Client: The target is archaeal translation initiation factor 5A.

Target sequence: MGEMKEVSDLKEKQIILVEGEPCKIIKISSSMPGKHGHAKYSIETVGVFDGQKRNLSEPSDTKVEIPDVERGKAQVLSLSGESAQLMSMSDYETFEVKIPGELQGKLEEGEEVDYIQAEGRRKIERKSQK

Starting minibinder: MSRKLRQALRDLEAFIERIIARARAAGGVSPQAREQLESYHGFLEYMANDPNGPPAGIRIVHRLMRMIEDFLRDN

The two are predicted to dock like this:
């Protein structure tokens, strides 16, 4: 069982599960509560792996699950169409990922990238700083 | 871990050999191919100097480094 947090404790850039998908929070806003009610939170997210927008509107005491998220660095071994073969710089595991749309045509074989892993899936987040 | 590492090194070796073979067939190494080989050499050096000890395939790592060094020296 993963960690649970109340929506009132969430912050921008944090990753939560929404409908079973890891989603990154891009905006949080709250409304003024009624005299006897809880503040209501509007949470805009984007799916980490699928890029889909998912928004929540929940009372402040609503709990959401926080997935186990890991980040690492990898070397790009090869590029083939929309996919890249990477090797982790920490455990040297090789794995294949789809290249994100914003990085299509911008990666080079032999380059270092930062990647994210959650729920048994991996994605390139950005080119590593040279 | 050591079996996965050895397989990854074989994959890397194949990529390096392919780049070298293309460069020889073309009569020279392109700037892109040189940069790729230098990046692989840097990664191999990183693996060889891993503070948690040398990888199980350290002999393969050093052989691949020498392969790149020899090729770039001559080209």
């Amino acid at each position: 069982m993963g960690e649970m947090k109340e929506v009132s404790d969430l912050k921008e850039k944090q990753i939560i599960l929404v409908e079973g998908e890891p989603c990154k929070i891009i905006k949080i806003s709250s409304s003024m509560p009624g005299k006897h009610g809880h503040a209501k939170y509007s949470i805009e997210t984007v799916g980490v792996f699928d890029g889909q927008k998912r928004n929540l509107s929940e009372p402040s005491d609503t709990k959401v699950e926080i997935p186990d998220v890991e980040r690492g660095k990898a070397q790009v071994l090869s590029l083939s169409g929309e996919s890249a073969q990477l090797m982790s710089m920490s455990d040297y595991e090789t794995f294949e990922v789809k290249i994100p749309g914003e990085l299509q045509g911008k990666l080079e074989e032999g380059e270092e990238v930062d990647y994210i892993q959650a729920e048994g899936r991996r994605k390139i987040e950005r080119k590593s700083q040279k | 871990m050591s079996r996965k590492l050895r397989q990854a090194l074989r994959d890397l070796e194949a990529f390096i050999e392919r780049i070298i073979a293309r460069a020889r067939a073309a009569g020279g190494v392109s700037p892109q191919a040189r940069e790729q080989l230098e990046s692989y050499h840097g990664f191999l050096e990183y693996m060889a100097n891993d503070p948690n000890g040398p990888p199980a395939g350290i002999r393969i790592v050093h052989r691949l480094m020498r392969m790149i060094e020899d090729f770039l020296r001559d080209n």

Consultant: All structures and binding changes here are computed predictions, not laboratory measurements.

Client: What does the first trial, p.Ala8Val in the binder's helix 1, do?

Consultant: It ranks lower than the start, which remains the template, meaning the best design so far. Ala8 rests against target Met87, whereas the valine variant has no reliable bound position. A branched side chain may be too bulky here.

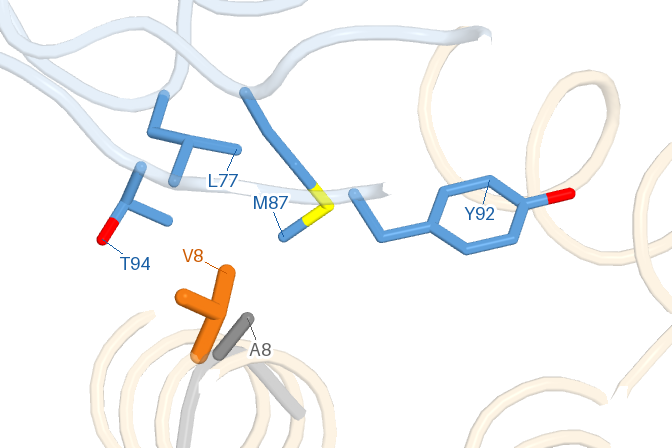
The p.Ala8Val variant overlaid on the earlier pose, with the old side chain gray, the new one orange, and target Leu77, Met87, Tyr92 and Thr94 blue. Only one of the repeated predictions is pictured each time, with dashes for its possible hydrogen bonds; the discussion ignores those that don't recur across predictions.

Client: And p.Ala8Tyr at the same position?

Consultant: The modelled interface deteriorates. With a ring replacing the methyl group beside target Met87, the binder's placement is again uncertain. Both substitutions suggest limited room.

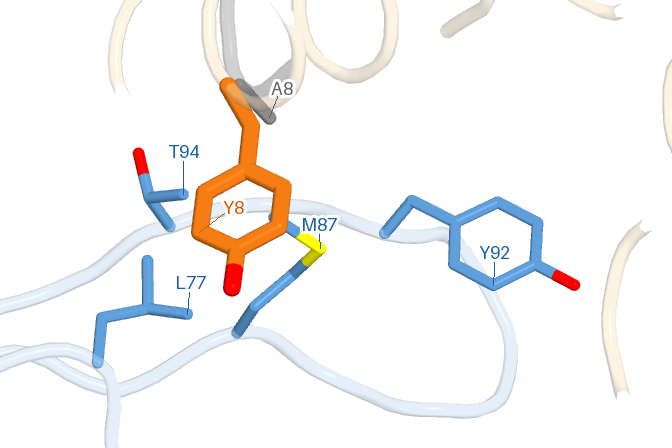
The p.Ala8Tyr variant overlaid on the earlier pose, with target Leu77, Met87, Tyr92 and Thr94.

Client: What about p.Tyr46Trp in helix 2?

Consultant: It is predicted to weaken binding. Tyr46 lies against target Met89 and hydrogen-bonds to its backbone. Tryptophan is larger and lacks the hydroxyl, which may explain why no convincing complex emerges.

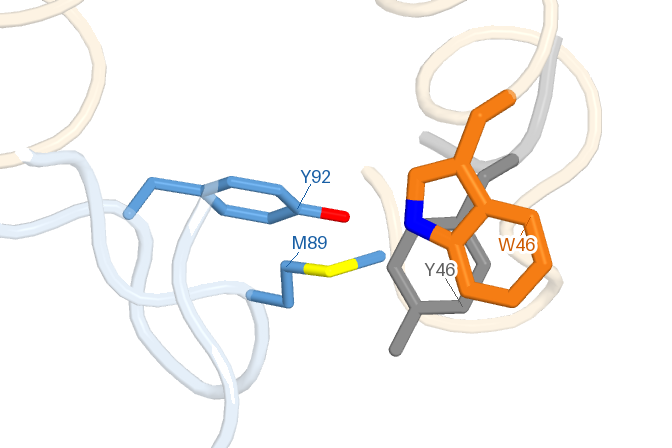
Close-up of p.Tyr46Trp with target Met89 and Tyr92.

Client: How does p.Ser39Thr, also in helix 2, fare?

Consultant: It ranks lower. Ser39 sits against target Gly110, where the absence of a side chain allows a close approach. Threonine's extra methyl may obstruct that fit, though its pose is too uncertain to tell.

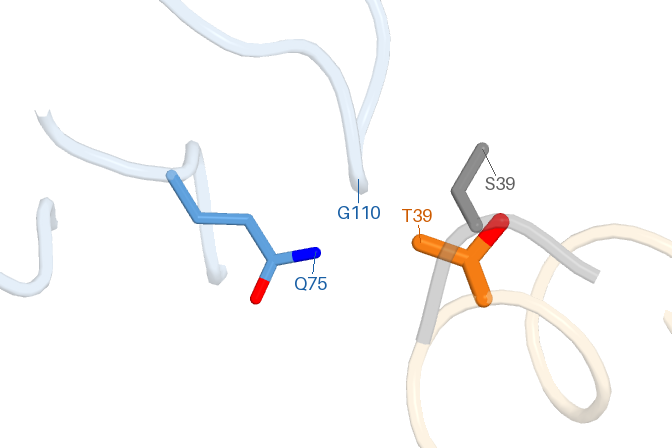
Close-up of p.Ser39Thr with target Gln75 and Gly110.

Client: And p.Met47Val, further along that helix?

Consultant: This is predicted to destabilize the complex. Met47 leans on target Tyr92, and with valine the binder cannot be placed reliably. The shorter, branched side chain may miss the ring, and it generally suits helices less well.

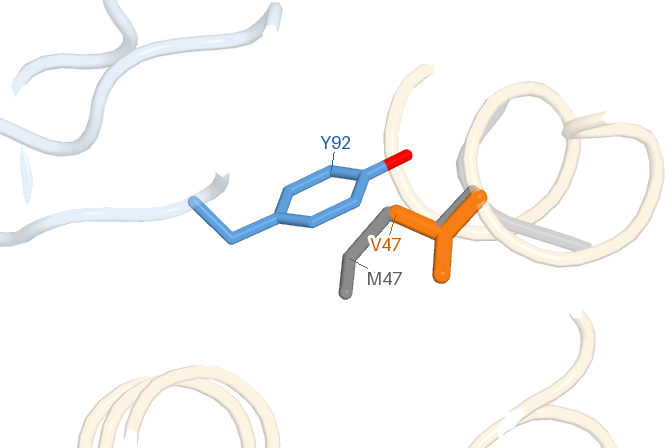
Close-up of p.Met47Val with target Tyr92.

Client: What happens with p.Leu5Thr in helix 1?

Consultant: The ranking is about the same, so the template keeps leucine. Both residues contact target Tyr92, and threonine adds a hydrogen bond to its backbone. That bond may only compensate for the smaller hydrophobic surface.

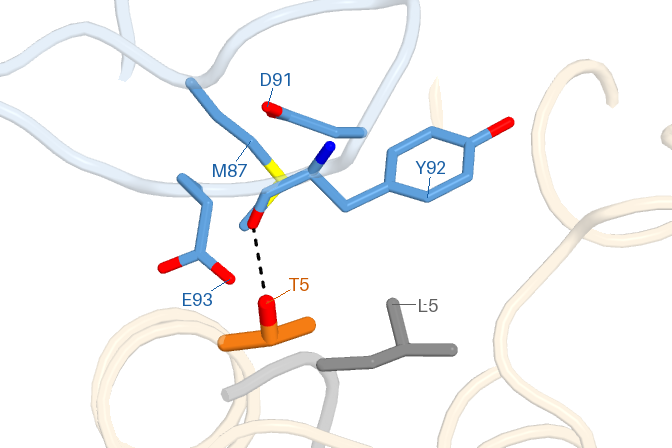
Close-up of p.Leu5Thr with target Met87, Asp91, Tyr92 and Glu93.

Client: What about p.Tyr40Ala in helix 2?

Consultant: The modelled interface deteriorates. Tyr40 hydrogen-bonds to the backbone of target Leu77 and lies over Gly110. Alanine has neither the reach nor the hydroxyl, a likely reason why its binding arrangement is unresolved.

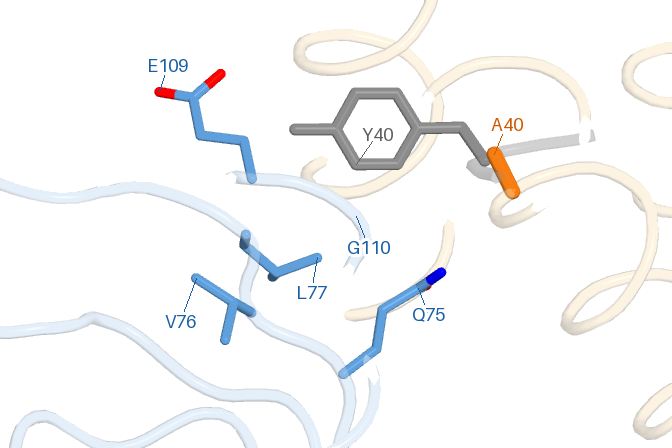
Close-up of p.Tyr40Ala with target Gln75, Val76, Leu77, Glu109 and Gly110.

Client: How does the loop substitution p.Gly53Val compare?

Consultant: It ranks higher and becomes the template. Gly53 has no consistent target contact, and valine only grazes target Tyr92. Elsewhere, binder Lys4 gains salt bridges to target Asp91 and Glu93, and binder Asp11 gains a hydrogen bond to target Thr94. Valine may restrict the loop and help seat helix 1, since its own contact hardly explains the gain.

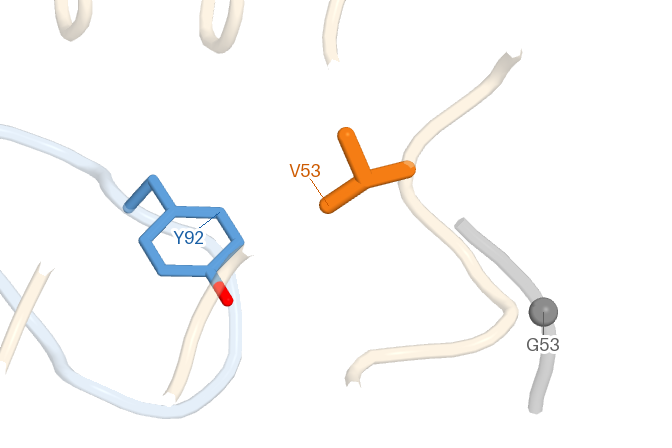
Close-up of p.Gly53Val with target Tyr92, the old binder overlaid on the new pose.

Client: On that template, what does p.Phe43Met in helix 2 do?

Consultant: Predicted binding is essentially unchanged, and phenylalanine stays. Its ring contacts target Gln75, Met87, Met89 and Tyr92. Methionine keeps Gln75 and Met87 but trades the others for Leu77, so this largely hydrophobic patch seems to accept either shape.

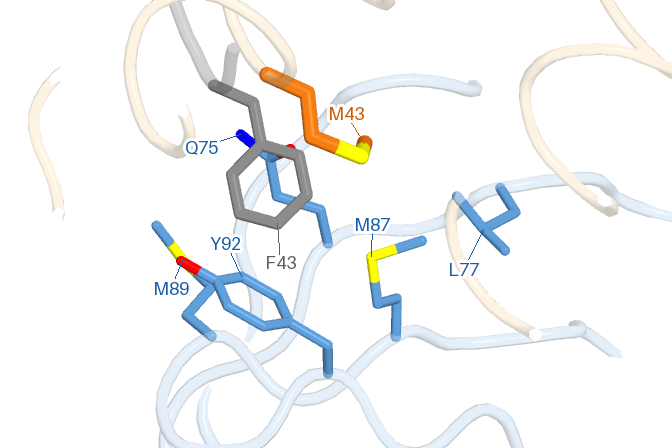
Close-up of p.Phe43Met with target Gln75, Leu77, Met87, Met89 and Tyr92.

Client: And p.Lys4Gln in helix 1?

Consultant: It ranks about level and is not adopted. The salt bridges to target Asp91 and Glu93 give way to a hydrogen bond with the Asp91 backbone and contacts with Tyr92 and Glu93. These may offset the lost charge pairing.

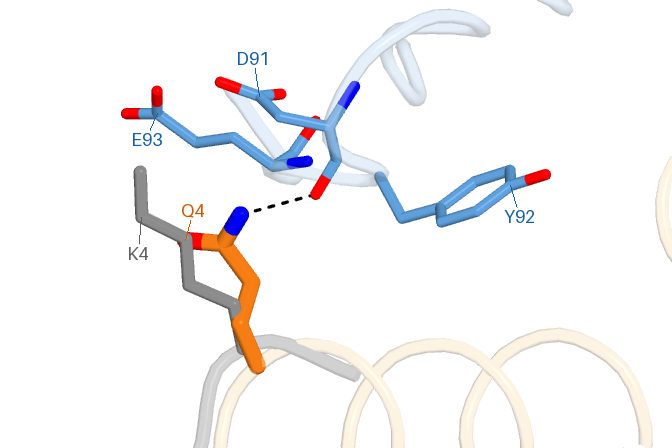
Close-up of p.Lys4Gln with target Asp91, Tyr92 and Glu93.

Client: Back in helix 2, what about p.Tyr46Met?

Consultant: It is predicted to weaken binding greatly. In this template, Tyr46 touches target Met89 and Tyr92 and retains its bond to the Met89 backbone, while methionine yields no dependable pose. Since tryptophan also ranks lower, the site probably favors tyrosine's particular combination of ring and hydroxyl.

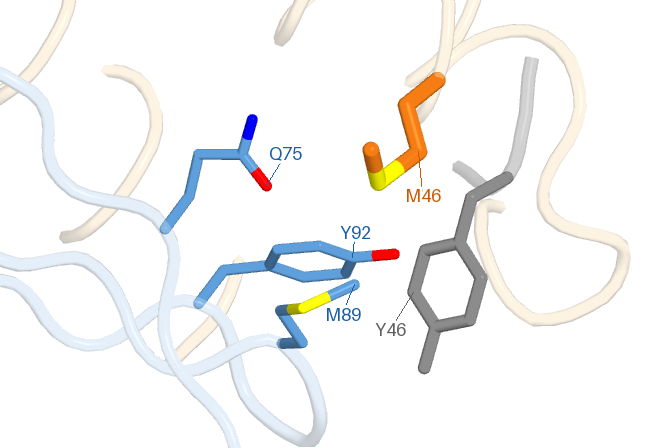
Close-up of p.Tyr46Met with target Gln75, Met89 and Tyr92.

Client: What follows from p.Asp50Arg in the loop?

Consultant: The modelled interface deteriorates sharply. Asp50 hydrogen-bonds to target Tyr92, but the arginine variant has no well-defined placement. Replacing a short, negative acceptor with a long, positive donor plausibly disrupts that bond.

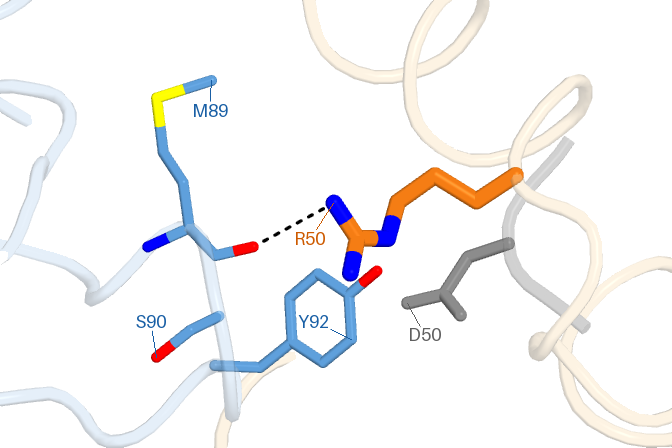
Close-up of p.Asp50Arg with target Met89, Ser90 and Tyr92.

Client: How about p.Phe15Ala in helix 1?

Consultant: It ranks far higher and joins Val53 in the template. Phe15 contacts target Leu77 and Ser78, while alanine keeps only Leu77. However, binder Arg18 now hydrogen-bonds to the target's Leu77 backbone, and binder Tyr40 bonds to the Val76 backbone and touches Glu109. Binder Lys4 loses its bridge to target Glu93, and binder Gln36 its packing against target Glu109. The bulky ring may have been holding the helices away from the target strand.

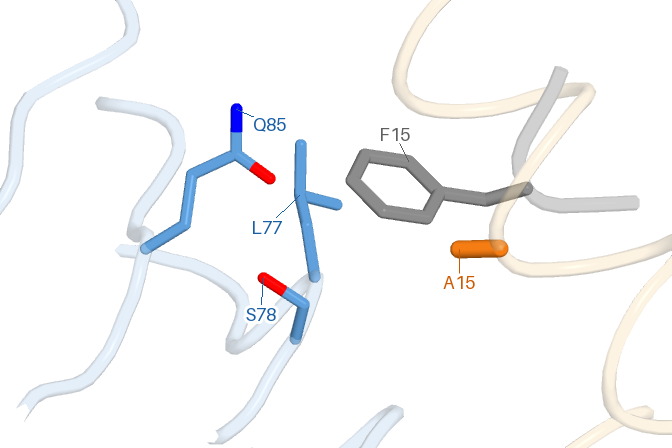
Close-up of p.Phe15Ala with target Leu77, Ser78 and Gln85.

Client: And p.Ala8Gly in the same helix?

Consultant: The modelled interface improves, and the template takes on Gly8. Alanine's packing against target Met87 becomes glancing contact with Met87, Tyr92 and Thr94. Binder Lys4 regains its bridge to target Glu93, while binder Tyr40 loses contact with target Glu109. Glycine usually costs helix stability, but together with the valine and tyrosine trials, this suggests that clearance matters more here.

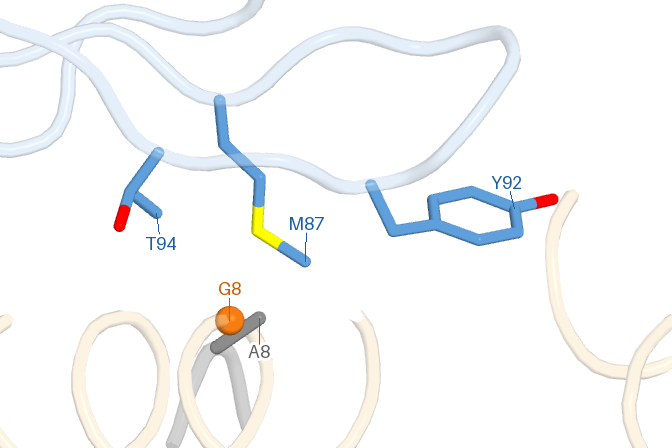
Close-up of p.Ala8Gly with target Met87, Tyr92 and Thr94.

Client: What does p.Lys4Tyr do near the start of that helix?

Consultant: It makes little difference to predicted binding, so lysine remains. Tyrosine lies against target Asp91 and Glu93 without the salt bridges, and binder Leu12 loses contact with target Met87. Positive charge again appears dispensable here.

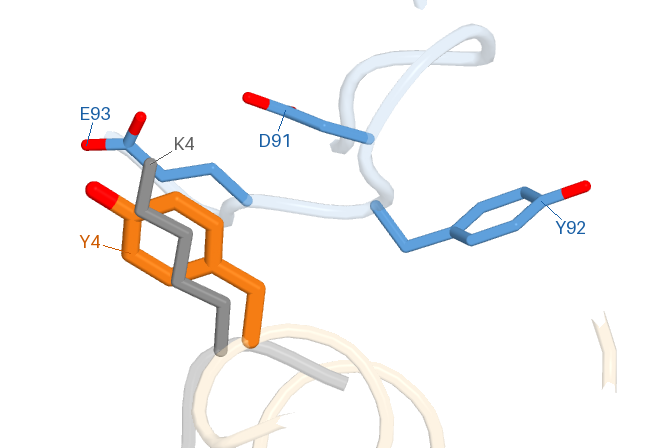
Close-up of p.Lys4Tyr with target Asp91, Tyr92 and Glu93.

Client: And p.Leu5Ile next door?

Consultant: The ranking holds about steady, and the template is unchanged. Both isomers rest against target Tyr92, which seems insensitive to where this side chain branches.

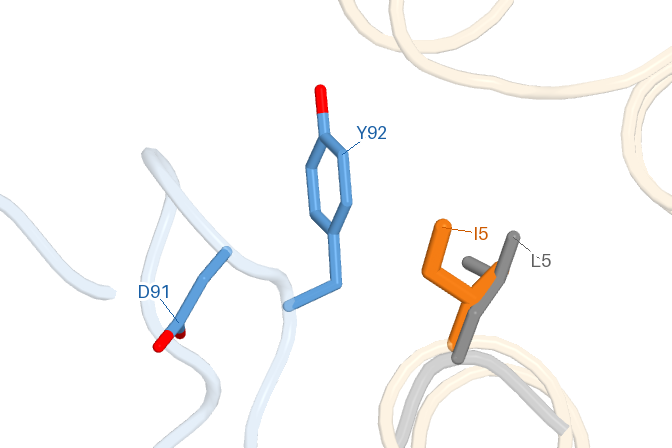
Close-up of p.Leu5Ile with target Asp91 and Tyr92.

Client: How does p.Lys4Arg compare?

Consultant: It ranks about the same and is not carried forward. Arginine keeps the bridge to target Asp91 and contacts Tyr92 and Glu93, but loses the Glu93 bridge. Several ways of meeting this acidic patch appear equivalent.

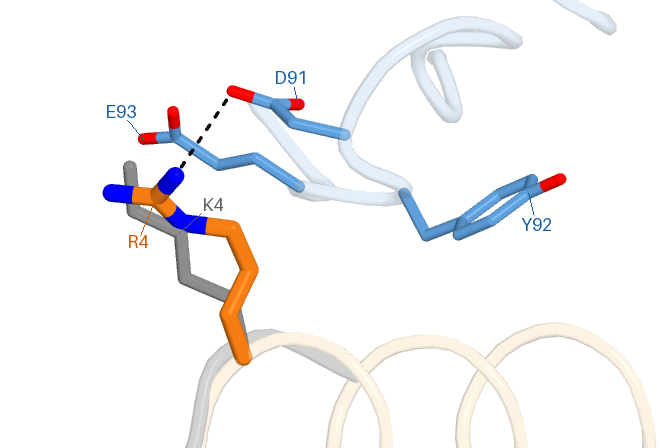
Close-up of p.Lys4Arg with target Asp91, Tyr92 and Glu93.

Client: Which design ranks highest overall?

Consultant: The one carrying p.Ala8Gly + p.Phe15Ala + p.Gly53Val. It ranks far above the start, and its interface is predicted with confidence.

Final sequence: MSRKLRQGLRDLEAAIERIIARARAAGGVSPQAREQLESYHGFLEYMANDPNVPPAGIRIVHRLMRMIEDFLRDN

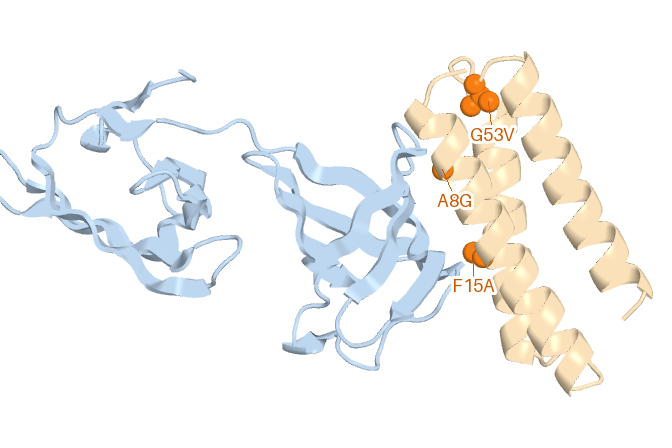
The whole final complex, with the target pale blue, the binder pale orange, and side chains that differ from the start as orange spheres.

Client: So what does this target want from a binder?

Consultant: The predictions favor hydrophobic cover over target Met87, Met89 and Tyr92, supplied by binder Leu5, Leu12, Phe43, Tyr46 and Met47, with valine preferred to glycine at loop position 53. They also favor hydrogen bonds to the target's backbone, from binder Tyr46 to Met89, Tyr40 to Val76 and Gly110, and Arg18 to Leu77. Around these, binder Asp50 bonds to target Tyr92, Asp11 bonds to target Thr94, and Arg22 pairs with target Glu109.

Small binder residues are favored where the chains seem to approach closely: glycine at 8, alanine at 15 and serine at 39. There is more freedom at position 4 (lysine, glutamine, tyrosine or arginine), position 5 (leucine, threonine or isoleucine) and position 43 (phenylalanine or methionine). The predictions argue against added bulk at 8, 15 or 39, against shortening Tyr40 or Met47, and most strongly against methionine in place of Tyr46 or arginine in place of Asp50.